Design review of a minibinder against an archaeal VOC family protein

The target was a VOC family protein from Archaea, or possibly one domain of it, with this sequence: MSKRAESRNEDGTGTMGFTELSSTDSGATRSFLEKAFHWKFEEVKMPNGLYLSYRGPNGSSLGIRPAQKSETPTSMNYVRVEDLKQAETTVLEAGGKIILPRTDIPGMGSFFWFKIPSGPIMACWQDAPQSH

Its site consisted mainly of strands bearing both hydrophobic and charged side chains, together with adjoining loops. All structures and binding effects described here were predicted by computation, and none was measured in a laboratory.

The starting design was a helical minibinder of 90 residues: HKLNKLDQIEFLIFFKDLSYYLLSLYEHDGKVSTDGLIVILKNGIIDFKDAHPAIAQRAQEFLDFVKKEGKVTMEELIKFQQELSEIFKN

Co-folded model of the target and the binder:
Amino acid sequence: MSKRAESRNEDGTGTMGFTELSSTDSGATRSFLEKAFHWKFEEVKMPNGLYLSYRGPNGSSLGIRPAQKSETPTSMNYVRVEDLKQAETTVLEAGGKIILPRTDIPGMGSFFWFKIPSGPIMACWQDAPQSH
Amino acid sequence: HKLNKLDQIEFLIFFKDLSYYLLSLYEHDGKVSTDGLIVILKNGIIDFKDAHPAIAQRAQEFLDFVKKEGKVTMEELIKFQQELSEIFKN
Repeated sequence: MSKRAESRNEDGTGTMGFTELSSTDSGATRSFLEKAFHWKFEEVKMPNGLYLSYRGPNGSSLGIRPAQKSETPTSMNYVRVEDLKQAETTVLEAGGKIILPRTDIPGMGSFFWFKIPSGPIMACWQDAPQSH
Repeated sequence: HKLNKLDQIEFLIFFKDLSYYLLSLYEHDGKVSTDGLIVILKNGIIDFKDAHPAIAQRAQEFLDFVKKEGKVTMEELIKFQQELSEIFKN
């Protein structure tokens, strides 16, 4: 597509991709966020239930999923990267620890989960290559 | 080989559900009821019974294991997830 994208190697490395919240009452969580921040959520029917999706003005996105049985509600942040292998290397060099090893979802993308030193678990996500 | 976009989305959702259960195991030092995992596995079996029988069969075997053991370790769940990923890719 863009000649500029092919001539640059630093694009997309370490950008915030999306956040997924879990909630024991997704309607109440939606209502709170809409009232507090004037967000507008869309309902998305998924095979595993109703998902609530917010798209922000700067390309950020956030989803609300139902909390699993016995799950302590959490916030999972996915960092979008262009090279997942390189991201894994830099995460480890910076002192992170891999919690969920690299998994490939053909046609969708690849990801791993890691723990930040003295911090939470986060994820890296690489979109699958697009074919034209 | 004959994967459509709906199957890919369903597999991603199933895999992420397992991963969030894994996160719960990590955060509570393995002290998490298997009830949630059993629900996830049953839903995955239903979702893939016709679309990808090999996924459904492996999920059924793991469900039986979890019910028999009454517990699951992070290592066991990660291994199961990796097996699912390999089956789905083929």

Each candidate was made from the best design so far and compared with it.

What Q8M/S19V did, in the prediction, was reduce binding sharply. On binder helix 1, Q8 had hydrogen-bonded to the backbone of target P106 and rested against G107 and M108, while binder S19 lay against target W113. The candidate could not be placed reliably on the target, so there were no new contacts to explain the loss or assign it to either substitution.

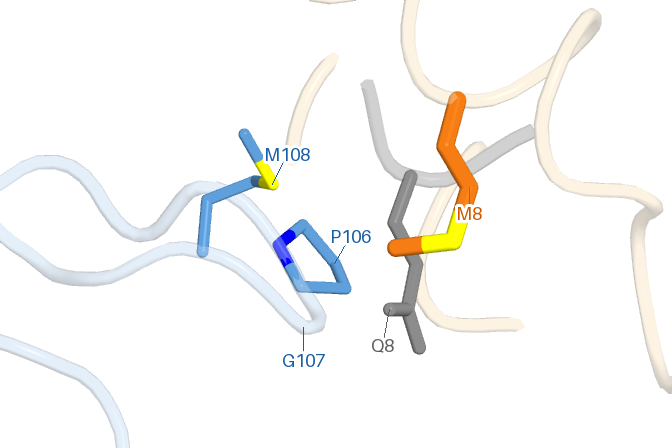
Q8M near target P106, G107 and M108, with the old side chain in gray, the new one in orange and target residues in blue. Each close-up shows one of several predicted models, with close polar atoms joined by dashes; the text goes by what most predictions agree on, which may be fewer bonds.

The Y20F variant, modelled with the target, was seemingly a much weaker binder. The helix 1 ring still lay against target R65, M76 and W113, but without its hydroxyl it could not hydrogen-bond to target E20 and Y78. A salt bridge from binder D35 to target K69 also disappeared. The likeliest cost was leaving polar target groups beside a ring that no longer offered them a partner.

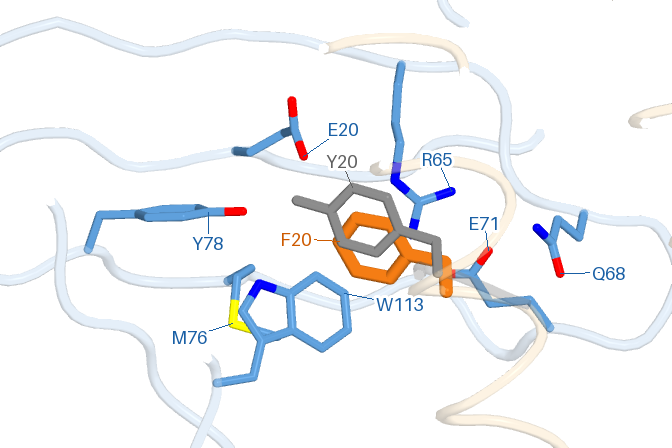
Y20F among target E20, R65, M76, Y78 and W113.

The predicted interface after F15D/K89R was far less stable. Binder F15, on helix 1, had contacted target T103 and F111, and binder K89, on helix 4, had paired with target D104 and touched P106. No dependable bound structure emerged. Placing a carboxylate on a largely nonpolar patch may have been costly, although K89R could also have contributed.

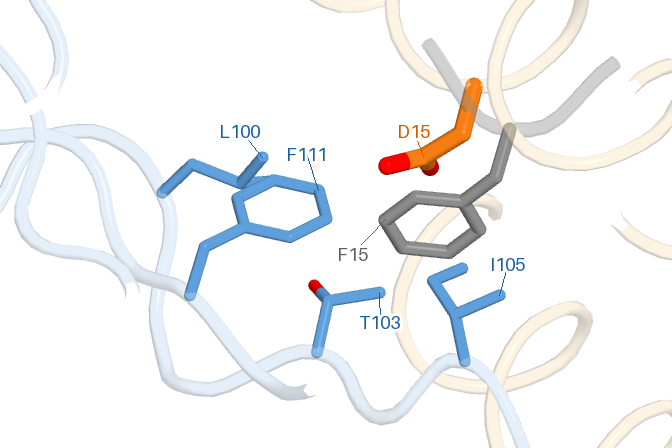
F15D beside target L100, T103, I105 and F111.

The model indicated that G36D strengthened the interface. The glycine on binder helix 2 had only grazed target K69, whereas the aspartate settled against target Q68 and K69 and hydrogen-bonded to the backbone of K69 and S70. A short carboxylate suits the exposed amides of a loop, which probably outweighed the loss of the salt bridge between binder D35 and target K69. This candidate became the best design so far.

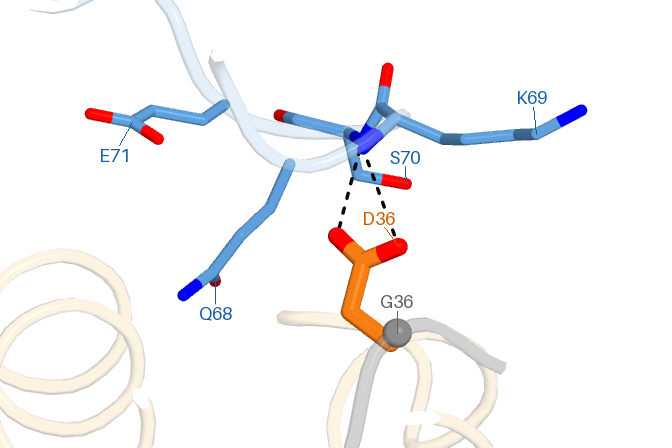
G36D at the target loop of Q68, K69, S70 and E71.

On a quick reading of the prediction, K5T/F15P seemed to hurt binding badly. Binder K5, on helix 1, had been marginal to the interface, and threonine made no lasting contact. Binder F15 had covered target T103, I105 and F111, of which proline kept only I105. Proline also disrupts helical hydrogen bonding, which might explain why binder I9 and F11 lost contacts, though it was not tested alone.

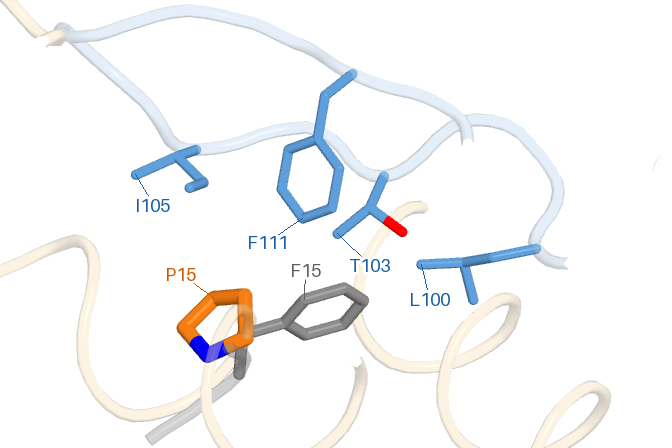
F15P facing target T103, I105 and F111.

It would seem that Q8H left predicted affinity about where it was. Histidine preserved the hydrogen bond to the backbone of target P106 but gave up contact with G107 and M108. On helix 4, binder K89 lost its contacts and binder Q82 reached target P101. Either polar side chain apparently served at position 8, and the glutamine stayed.

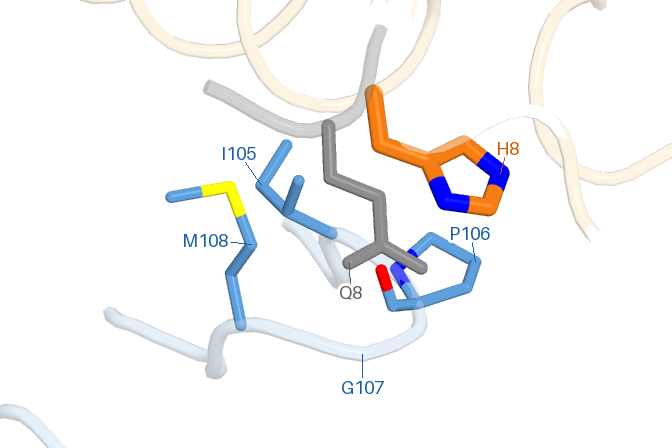
Q8H next to target P106, G107 and M108.

What I13Y/Y21T did was reduce computed binding. On helix 1, the new tyrosine kept the isoleucine's contact with target M46 and added Y51, while the threonine hydrogen-bonded to target Q68, which binder Y21 had scarcely reached. Binder Y20 lost its hydrogen bond to target Y78, but the contacts were mostly gains and did not clearly explain the decline.

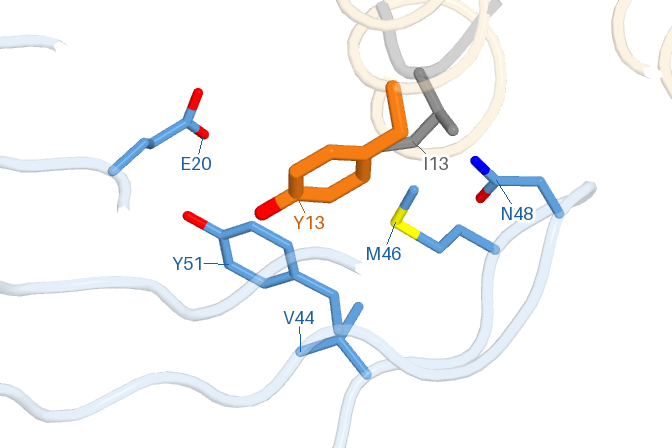
I13Y with target V44, M46, N48 and Y51.

Modelled in complex with the target, the I9K variant was seemingly no different as a binder. This helix 1 side chain moved from target M108 to M46, suggesting that the lysine's hydrocarbon stem traded one methionine contact for a comparable one. The substitution was not kept.

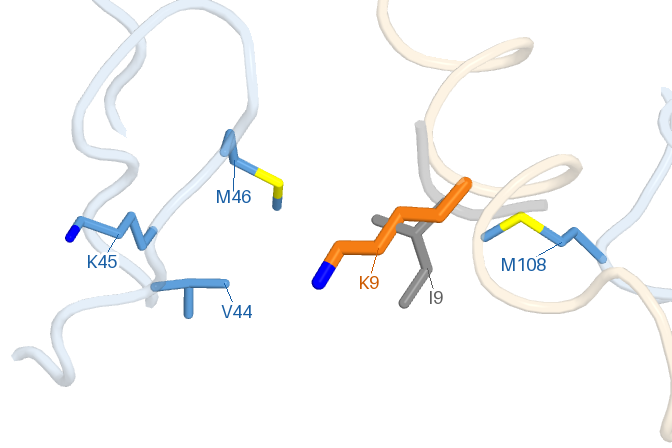
I9K near target V44, M46 and M108.

After D17H/Y20F, the modelled interface was much less stable. On helix 1, histidine retained the backbone hydrogen bond to target Q68 but lost the aspartate's bond to target N48. Phenylalanine again preserved the ring contacts and forfeited the bonds to target E20 and Y78. Given its earlier effect alone, Y20F could have accounted for the drop, leaving the role of D17H uncertain.

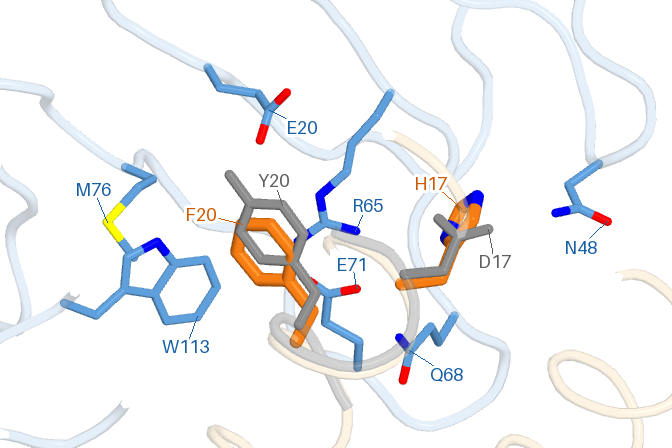
D17H and Y20F among target E20, N48, R65, Q68 and W113.

According to the model, L22V/Q81K left the interface about as strong as before. The smaller valine on helix 1 still touched target L100. On helix 4, lysine hydrogen-bonded to target T103, where glutamine had merely brushed L100. Several helix 1 contacts came and went, perhaps offsetting the new bond, and neither substitution was retained.

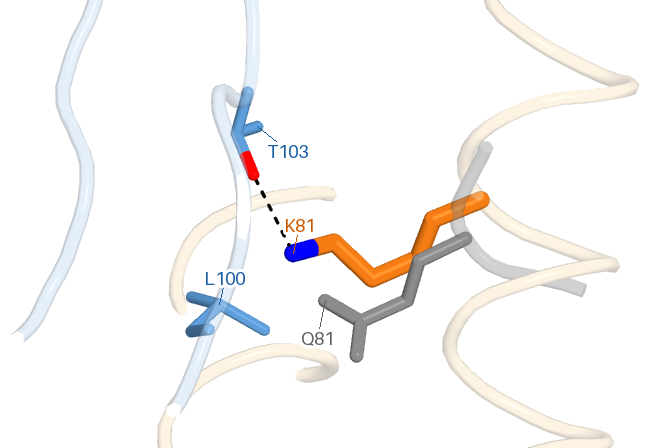
Q81K beside target L100 and T103.

At a glance, D47R seemed neutral for predicted binding. The aspartate on helix 2 had hardly met target P47, while arginine lay against it and hydrogen-bonded to its backbone. The cost of ordering a long, flexible side chain may have cancelled that gain, and the best design so far was unchanged.

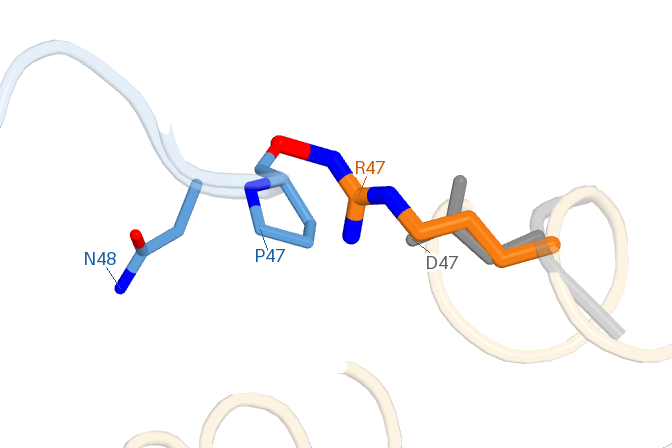
D47R next to target P47 and N48.

It would seem that F15Q/D47L left predicted affinity higher. Glutamine kept the contacts with target T103 and I105 but not F111, and leucine engaged target M46 and P47, a nonpolar surface that presumably suited it better than aspartate. Binder I13 also gained target V44 and Y51. Binder Y20 lost its bond to target Y78, which suggested that its bond to target E20 mattered more. Neither substitution could be credited separately, and both were carried forward with G36D.

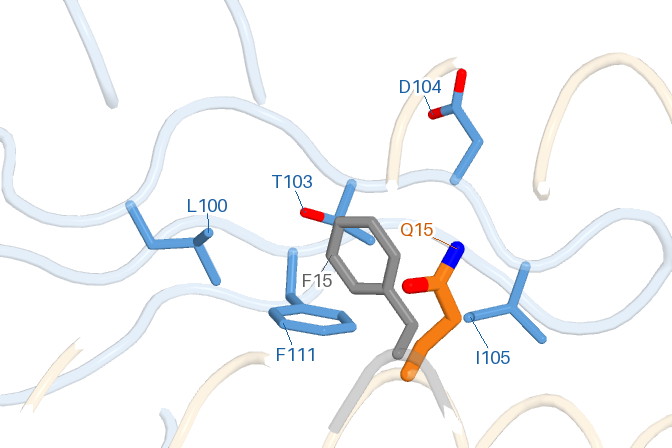
F15Q facing target T103, D104, I105 and F111.

What E10K/F88A did was boost expected binding. On helix 1, the glutamate had only skimmed target M46, whereas lysine lay along V44 and M46. On helix 4, alanine still touched target P106, so that contact did not require a ring. Binder K16 gained a hydrogen bond to target Y51 as binder D17 lost one, and binder D36 lost a bond to target S70. Closer packing along helix 1 may have helped, but the two substitutions were not separated. Both joined the best design so far.

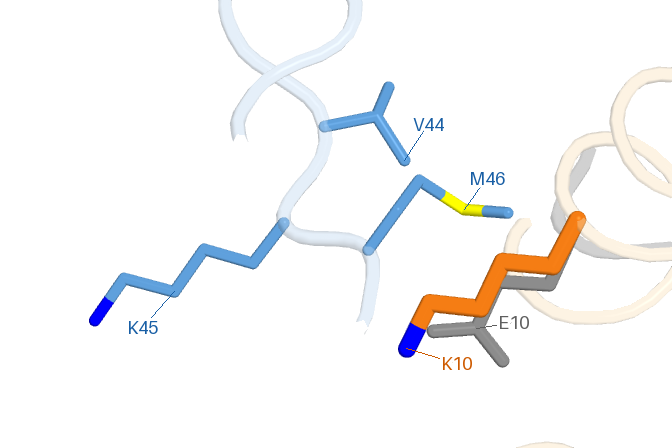
E10K alongside target V44, K45 and M46.

The modelled D17E/L22V variant seemed to bind about equally well. Glutamate maintained the aspartate's salt bridge to target R65 and added hydrogen bonds to Q68, while valine again preserved contact with target L100. Binder Y26 slipped away from target K115. These conservative substitutions appeared tolerable, but were not adopted.

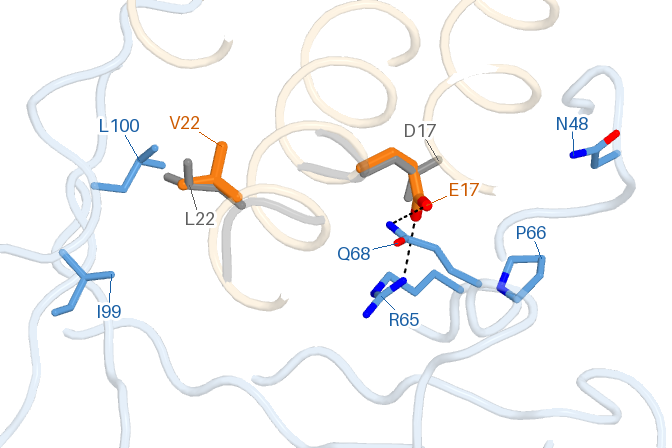
D17E and L22V with target R65, Q68 and L100.

The computed interface after N43M/S85Y was considerably less stable. On helix 2, methionine extended the asparagine's contact with target P47 to M46 and N48. On helix 4, tyrosine touched target D104 and P106 but lost the serine's hydrogen bond to the D104 backbone. The salt bridge from binder D17 to target R65 also broke. Added bulk at either position may have shifted the binder.

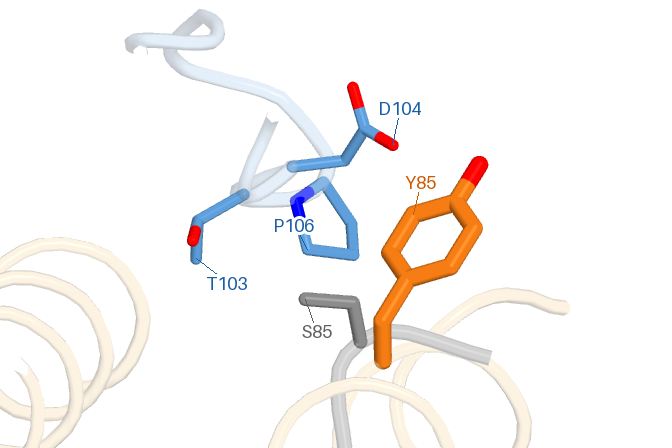
S85Y beside target T103, D104 and P106.

The model indicated that Q15I/S85L weakened the interface. Isoleucine kept the glutamine's contact with target I105 but lost T103, and leucine moved onto target T103, giving up the serine's bond to the D104 backbone. Binder D17 again lost target R65. Both candidates that replaced binder S85 fared worse, hinting that its hydrogen bond mattered, although each carried a second substitution.

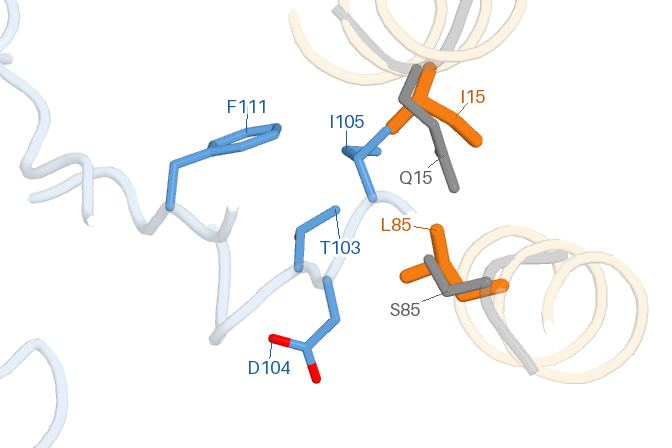
Q15I and S85L near target T103, D104, I105 and F111.

The best design overall carried E10K/F15Q/G36D/D47L/F88A. It was predicted to bind far better than the starting design, with a confidently modelled interface, and had this sequence: HKLNKLDQIKFLIFQKDLSYYLLSLYEHDGKVSTDDLIVILKNGIILFKDAHPAIAQRAQEFLDFVKKEGKVTMEELIKFQQELSEIAKN

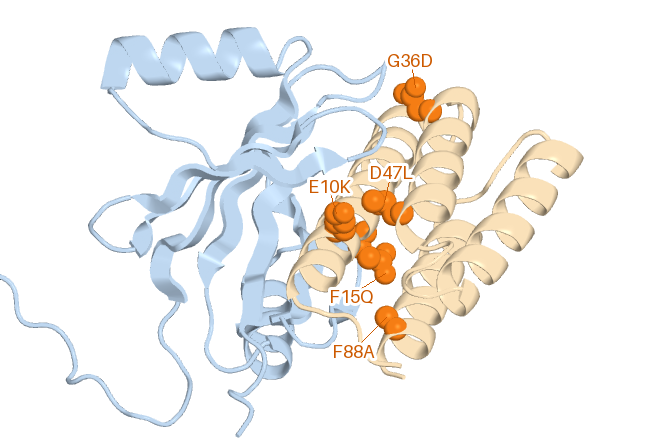
The whole final complex, with the target in pale blue, the binder in pale orange and side chains that differ from the start as orange spheres.

The predictions favored an interface carried by binder helix 1. Its hydrophobic I9, F11, L12 and I13 covered the patch around target V44, M46, I105 and M108, while binder L22, L23 and Y26 met target I99, L100, W113 and I121. Binder K16 and D17 complemented the charges of target E20 and R65. The clearest preference was for tyrosine over phenylalanine at binder position 20, with its ring against target M76 and W113 and its hydroxyl bonded to target E20.

On the flanking helices, the predictions favored aspartate at binder position 36 for the backbone of target K69 and S70. With less certainty, they favored leucine at position 47 against target M46 and P47, and a small hydrogen-bonding residue at position 85 for target D104. Binder K10, Q15 and A88 were supported only as members of pairs. The main thing to avoid was removing the hydroxyl of binder Y20. Paired substitutions also argued against aspartate or proline at position 15 and bulky residues at position 85, and extra contacts alone often brought no predicted gain.